Engineer: The target is a type II toxin-antitoxin system RelE/ParE family toxin from a Microbacteriaceae bacterium: MLDSPEWTLEWSLKADRQIRKLDKSVVQRVLRKLEWLKQNPNPRELLTELKDNWAGCYRLRIQEYRVILEILEGTHTLLVLEVGHRKDIYSDQ

The starting binder is a nanobody, numbered sequentially along its chain: EVQLVESGGGLVQAGGSLRLSCAASGRTDSISLMGWFRQAPGKERTFVARINMYRGSTYYADSVKGRFTISRDNAKNTVYLQMNSLKPEDTAIYYCAALGTDSSGSSRTYWGQGTQVTVSS

The predicted pose of the binder on its target:
């Protein structure tokens, strides 16, 4: 069987609260996109750097929604810092 | 909604050390990241270091790796920048920054007023 080294997905307390406020259909789209991302061995290639040059932090776009995340190389972890509509996320306004 | 106050800047000779502090107040539970940026005269403000307020993970600009250390005091909502082996090129205004949420629920970067660091040769 193929051994696929996926990234571990972790949610900050803030991001967990934010995603709980989204419509179910939006949550499903966000989770599907995050599953796609964590399966890529080099996820930063699929991401955009945050504005204001917060180094090591990235943005993932899902239609009108954005995920702000940090790549933690040492633990092979994608840490979701924020999720929400682009008007509510600093880097897209 | 978030206020940041830096301290610890000053004049130091090359090779010396300084420790900067940044105390956060207001809606501090909304802060995801805290960090330091710097601006030399006539140049753009550039990233120095950041710390994740959830897990404490850190990230450094290449120019300061091995010389600077960012840390936090969870009880005081304060982050520190320990600066060792200082060089004249480190001379700048150092700004504390926080990624947080304003009263409307939108994410934004909050900035302190800055503290001057001057490294003489």
């Amino acid at each position: 069987m193929l051994d696929s080294p996926e990234w571990t997905l972790e949610w900050s307390l803030k991001a967990d609260r934010q995603i709980r406020k989204l419509d179910k259909s939006v949550v499903q789209r966000v989770l599907r996109k995050l599953e796609w991302l964590k399966q890529n061995p080099n996820p930063r290639e699929l991401l955009t750097e945050l504005k204001d040059n917060w180094a090591g932090c990235y943005r993932l776009r899902i239609q009108e929604y954005r995920v702000i995340l940090e790549i933690l190389e040492g633990t092979h972890t994608l840490l979701v810092l924020e999720v929400g509509h682009r008007k509510d996320i600093y880097s897209d306004q | 909604e978030v206020q940041l106050v830096e301290s610890g800047g000053g004049l130091v000779q090359a090779g010396g050390s300084l420790r900067l502090s940044c105390a956060a107040s207001g809606r501090t539970d909304s802060i995801s990241l805290m960090g330091w940026f710097r601006q030399a005269p006539g140049k753009e403000r550039t990233f120095v270091a950041r710390i994740n307020m959830y897990r404490g993970s850190t990230y450094y600009a290449d120019s300061v790796k091995g010389r600077f250390t960012i840390s936090r005091d969870n009880a005081k909502n304060t982050v520190y920048l320990q600066m060792n082996s200082l060089k004249p090129e480190d001379t700048a205004i150092y700004y504390c920054a926080a990624l947080g949420t304003d009263s409307s629920g939108s994410s934004r970067t909050y900035w302190g007023q800055g503290t001057q660091v001057t490294v003489s040769s």

What does the site look like?

Analyst: The target's exposed Trp54 is surrounded by binder Leu33, Phe37, Arg50, Ala97, Leu99 and Thr109. The binder's CDR2 meets a strand surface with acidic Glu10 and Glu70 beside hydrophobic Leu72 and Leu79, while CDR3 reaches target Lys14, Glu82 and Asp88. Every structure and outcome here is computed, with nothing measured in a lab.

Engineer: The first step is L33P, in CDR1. Does binding increase, decrease or stay unchanged?

Analyst: It is predicted to decrease sharply. Leu33 rests against target Trp54 and Leu81, and with proline no reliable complex emerges. Proline has less reach and lacks a backbone NH, so it may disturb both the contact and the fold.

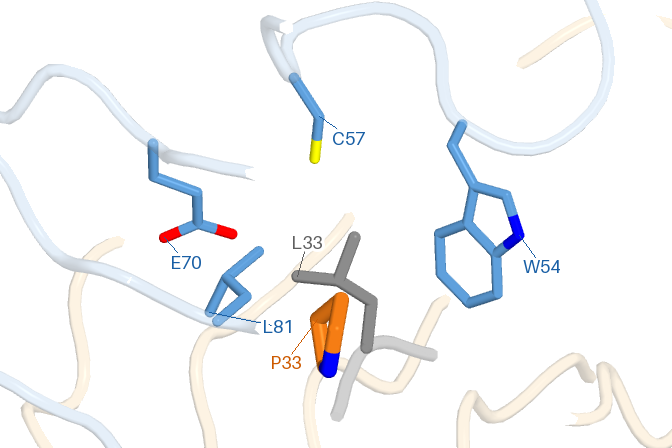
L33P beside target Trp54 and Leu81, with the old side chain gray, the new one orange and target residues blue. In every panel, a dashed line is a polar contact in that particular model; the description keeps to bonds found in a majority of the models.

Engineer: Is S107D, in CDR3, bad news for binding?

Analyst: No, the prediction is roughly neutral. Ser107 hydrogen-bonds to target Glu82 and the Asp88 backbone, and touches Ile89. Aspartate instead forms a salt bridge with target Arg66 and touches Ile68, apparently an even trade. We keep serine.

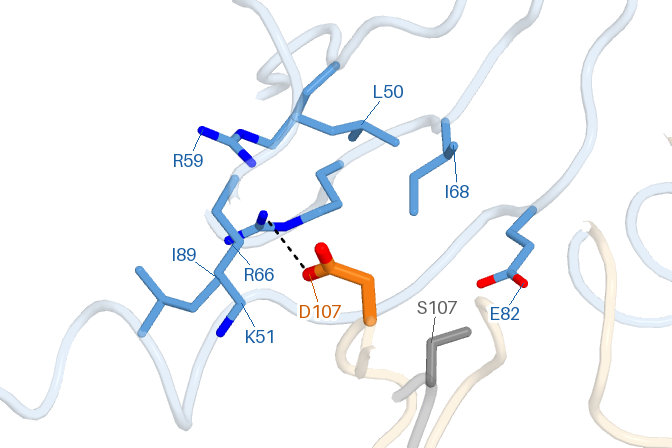
S107D with target Arg66, Ile68, Glu82 and Ile89.

Engineer: Which binds more strongly, Y59F in CDR2 or the working design?

Analyst: Neither; they look equivalent in the prediction. Both rings lie against target Ala55 and Gly56, so the hydroxyl seems dispensable. Tyrosine stays.

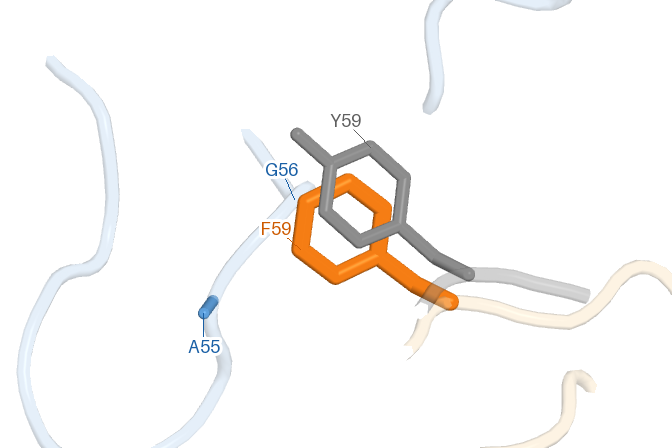
Y59F beside target Ala55 and Gly56.

Engineer: How would you classify Y54Q in CDR2 together with S107R?

Analyst: As a large predicted decrease. Binder Tyr54 hydrogen-bonds to target Glu10 and covers Ser12, Leu13 and Leu79. Glutamine gives up that ring, while arginine puts a long cation in Ser107's place. The variant has no dependable placement, and either mutation could be responsible.

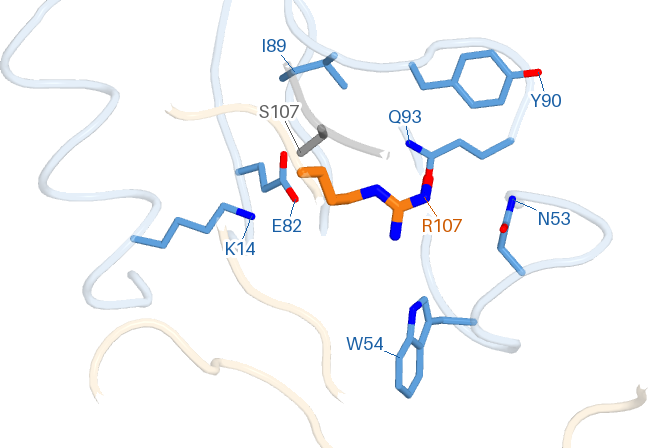
S107R with target Lys14, Glu82 and Ile89.

Engineer: Is L33M with T101A, in CDR3, bad news?

Analyst: Yes, predicted binding suffers badly, and the complex becomes uncertain. Methionine changes the shape presented to target Trp54, and alanine lacks the hydroxyl of Thr101, which hydrogen-bonds to target Lys14. This step cannot separate their effects.

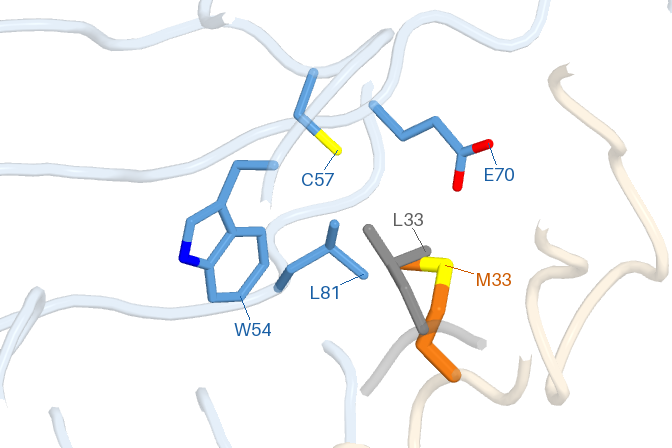
L33M beside target Trp54 and Leu81.

Engineer: Rank M34L, in CDR1, against the working design.

Analyst: The variant is predicted to be stronger and becomes the working design. Met34 only grazes target Trp54, and leucine has no consistent target contact. Elsewhere, binder Phe37 gains contact with target Asp52, while Arg50 sits less closely against Glu70 but keeps its salt bridge. This position usually faces a nanobody's core, so the benefit may be indirect.

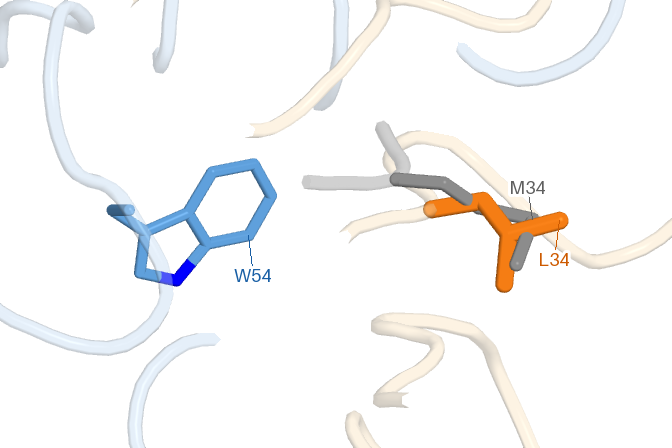
M34L with target Trp54.

Engineer: What is the effect of Y54W?

Analyst: Predicted binding decreases. In the working design, Tyr54 touches target Glu10, Trp11, Ser12 and Leu79 and hydrogen-bonds to the Trp11 backbone. Tryptophan retains only Ser12, suggesting that the larger ring fits poorly and cannot stand in for the hydroxyl.

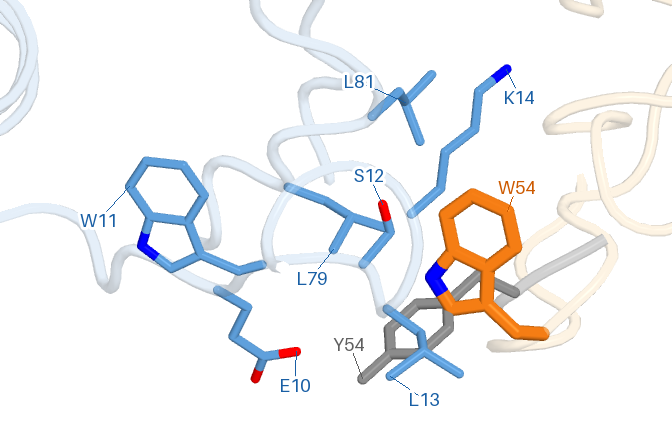
Y54W with target Glu10, Trp11, Ser12 and Leu79.

Engineer: Does L33W with R108K, in CDR3, hurt?

Analyst: Yes, heavily, according to the prediction, which finds no convincing arrangement. Leu33 now sits against target Trp54 and Cys57, whereas Arg108 only brushes target Ser91 and lysine preserves its charge. Crowding at position 33 is the likelier cause, though that is not isolated.

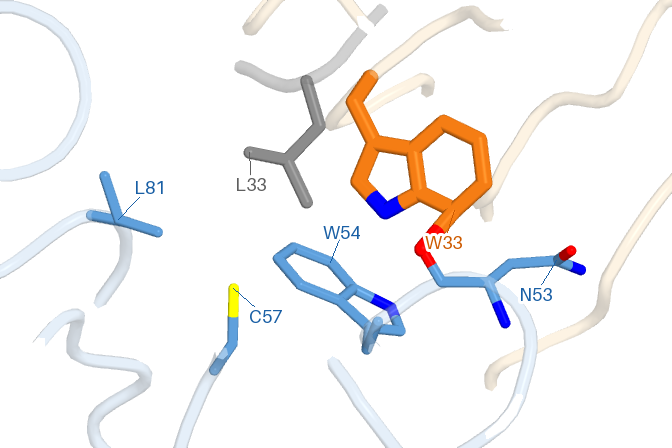
L33W beside target Trp54 and Cys57.

Engineer: Which is stronger, L33M alone or the working design?

Analyst: The working design is expected to bind more strongly. Methionine touches the same target Trp54 and Cys57, so the contacts do not explain the loss. Leucine's branched, less flexible shape may simply fit better.

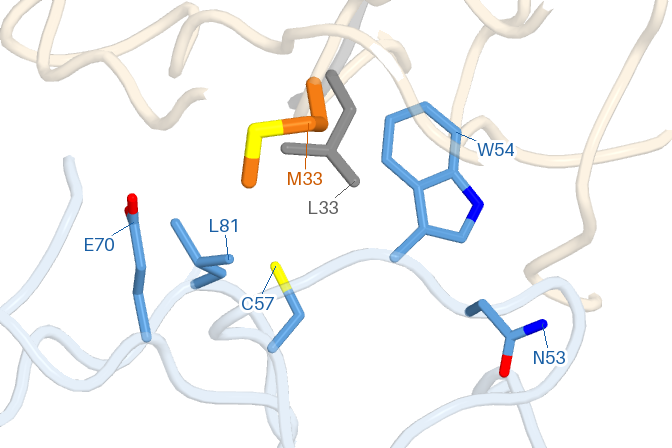
L33M with target Trp54, Cys57 and Leu81.

Engineer: Classify S30D, in CDR1, combined with Y59E.

Analyst: Predicted binding decreases. Asp30 keeps serine's backbone hydrogen bond to target Lys14 and adds a salt bridge with Arg17. But Glu59 touches only target Gly56, losing Ala55, and binder Phe37 loses target Asp52. Removing the ring may outweigh the new charge pair, though neither mutation is seen alone.

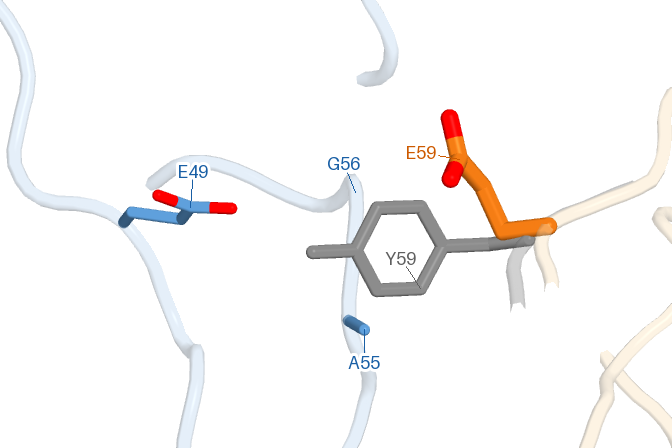
Y59E with target Glu49, Ala55 and Gly56.

Engineer: Is S32R, in CDR1, bad news?

Analyst: Yes, modelled binding falls steeply. Ser32 hydrogen-bonds to target Glu82. Arginine might seem a natural partner for that acid, yet no credible complex results. There is probably too little room, and target Lys14 nearby could repel it.

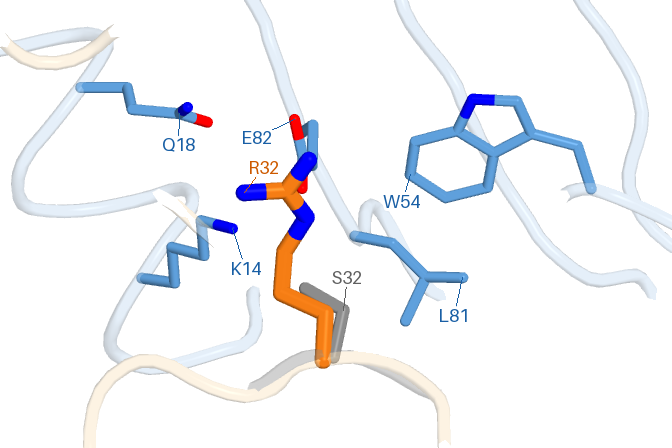
S32R laid onto the earlier design's pose, with target Lys14, Trp54 and Glu82.

Engineer: How does L33F with R55G, in CDR2, rank?

Analyst: The working design is predicted to be far stronger, and the variant's placement is unresolved. Phenylalanine adds bulk beside target Trp54 and Cys57. Glycine removes Arg55's salt bridge with target Glu10 and its contact with Leu79. Either could be costly.

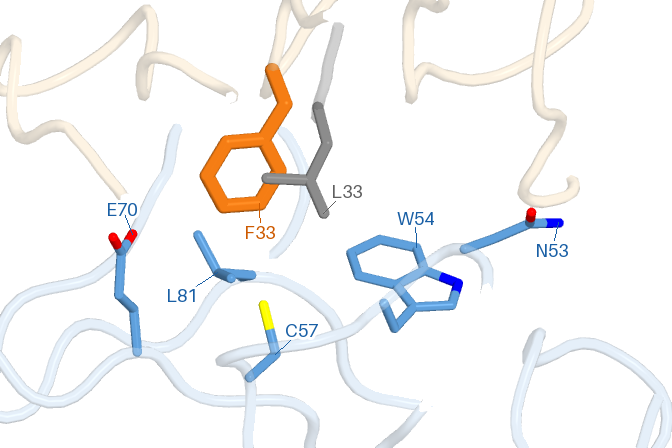
L33F beside target Trp54 and Cys57.

Engineer: Does S30N raise binding, lower it or leave it unchanged?

Analyst: It is essentially unchanged in the prediction. Both residues hydrogen-bond to target Lys14 through the backbone, which may be why the side chain matters little. Serine stays.

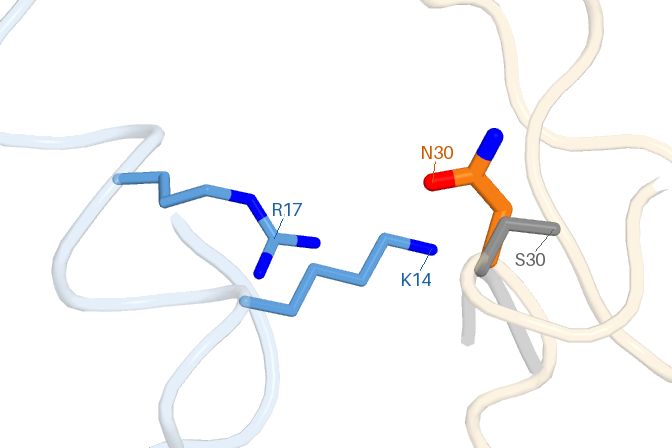
S30N with target Lys14 and Arg17.

Engineer: Is L34M with L99F, in CDR3, a problem?

Analyst: Yes, predicted binding drops a long way, with no trustworthy complex. L34M undoes the earlier gain, but the starting design docks with methionine there. That casts suspicion on phenylalanine, which may be too bulky where Leu99 meets target Trp54.

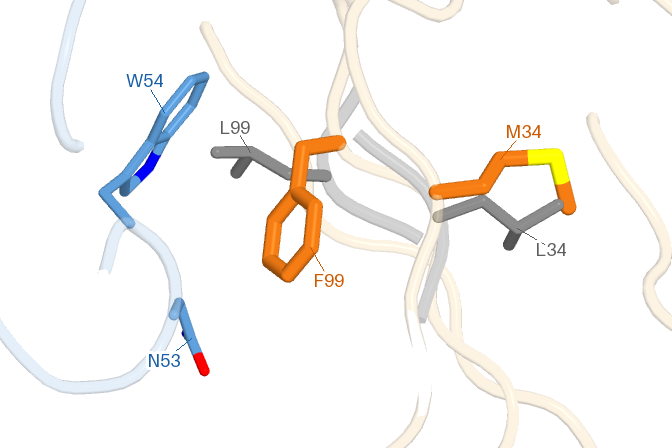
L99F and L34M with target Asn53 and Trp54.

Engineer: Rank R50M, in CDR2, against the working design.

Analyst: The working design comes out far stronger in the prediction. Arg50 forms a salt bridge with target Glu70 and hydrogen-bonds to the backbone of Ala55 and Gly56. Methionine has neither the charge nor the donors, which probably explains why the variant finds no settled position.

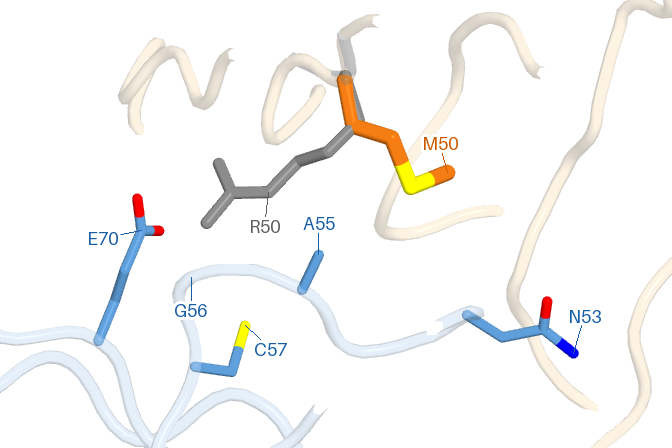
R50M laid onto the earlier design's pose, with target Ala55, Gly56 and Glu70.

Engineer: What is the effect of S57N, in CDR2, with L99V?

Analyst: Predicted binding increases, and both mutations enter the working design. Asn57 keeps serine's hydrogen bond to target Glu70 and also reaches Leu72. Val99 keeps leucine's contact with target Trp54 and adds Asn53, while binder Thr109 gains a backbone hydrogen bond to target Asp92. Both may improve the fit, and the credit cannot be divided.

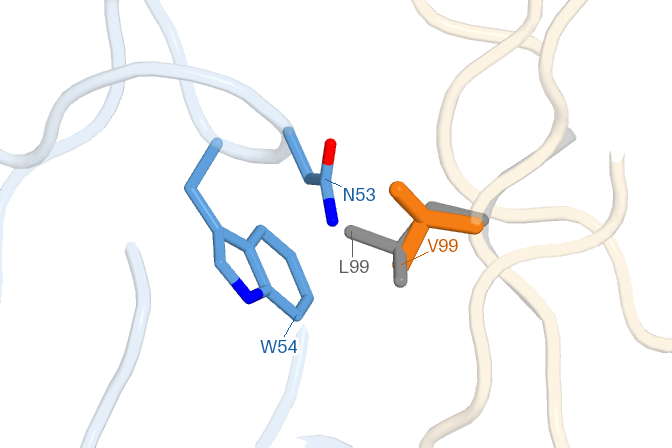
L99V beside target Asn53 and Trp54.

Engineer: Is N52R, in CDR2, with N57S bad news?

Analyst: Yes, predicted binding suffers greatly, and the docking is no longer reliable. Binder Asn52 hydrogen-bonds to target Glu70, and arginine may be too long for that spot, especially with Arg50 already there. N57S gives up the contact with target Leu72, but earlier designs dock with serine, so arginine is the stronger suspect.

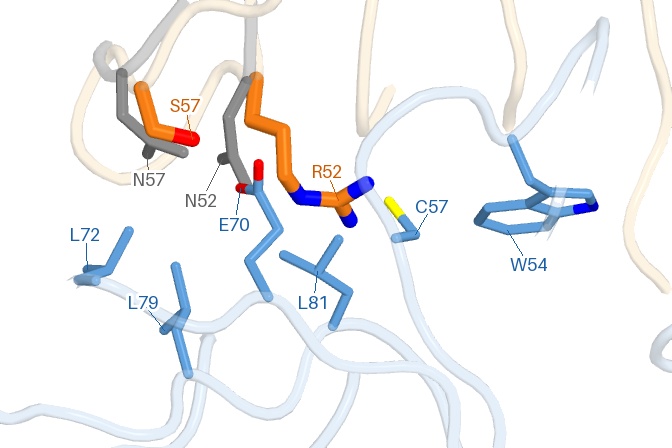
N52R and N57S laid onto the earlier design's pose, with target Glu70, Leu72 and Leu81.

Engineer: Which binds more strongly, N57I or the working design?

Analyst: The variant appears stronger in the prediction, so isoleucine is kept. It gives up asparagine's hydrogen bond and lies against target Glu70 and Leu72, while binder Arg55 loses contact with Leu79. With Arg50 and Asn52 already serving the Glu70 carboxylate, hydrophobic cover may be worth more here than another polar partner.

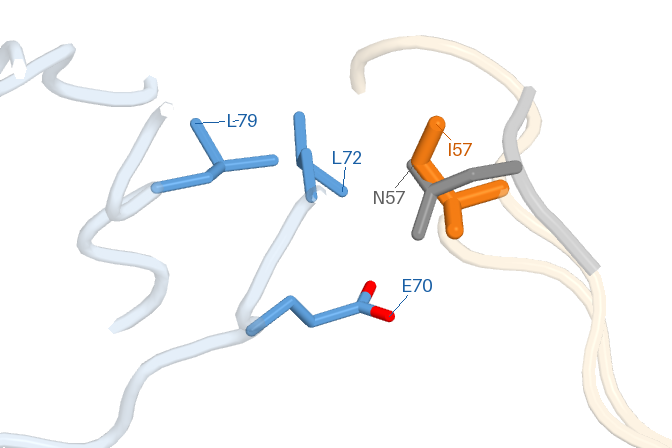
N57I with target Glu70, Leu72 and Leu79.

Engineer: Which design is best overall?

Analyst: The one carrying M34L, S57I and L99V, which has a confidently modelled interface and is predicted to bind far better than the start: EVQLVESGGGLVQAGGSLRLSCAASGRTDSISLLGWFRQAPGKERTFVARINMYRGITYYADSVKGRFTISRDNAKNTVYLQMNSLKPEDTAIYYCAAVGTDSSGSSRTYWGQGTQVTVSS

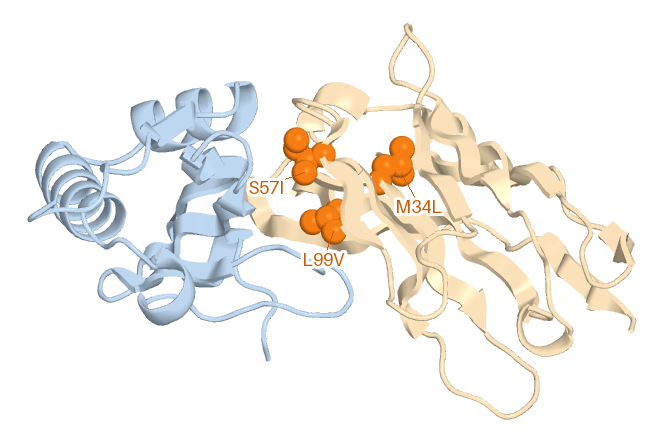
The final complex, with the target pale blue, the binder pale orange and side chains that differ from the start as orange spheres.

Engineer: So what does this target want from a binder?

Analyst: Around target Trp54, the predictions favor compact, branched hydrophobic residues: leucine at binder position 33 and valine at 99, though valine's gain comes only in a pair. Leucine is also preferred at 34, just behind the interface.

At target Glu70, they favor Arg50 for its charge and backbone bonds, a short polar partner such as Asn52, and isoleucine at 57 reaching toward target Leu72. Binder Tyr54 and Arg55 engage target Glu10, a ring at 59 covers target Ala55 and Gly56, and small Ser32 suits target Glu82. Binder positions 30 and 107 tolerate some polar substitution, without predicted gain.

The predictions argue against proline or methionine at 33, tryptophan at 54 and methionine at 50. Aromatics at 33 or 99 also look risky, although they appear only alongside other mutations. Long arginines at 32 and probably 52 are best avoided too, since a nearby acid seems to help only when the side chain has room to fit.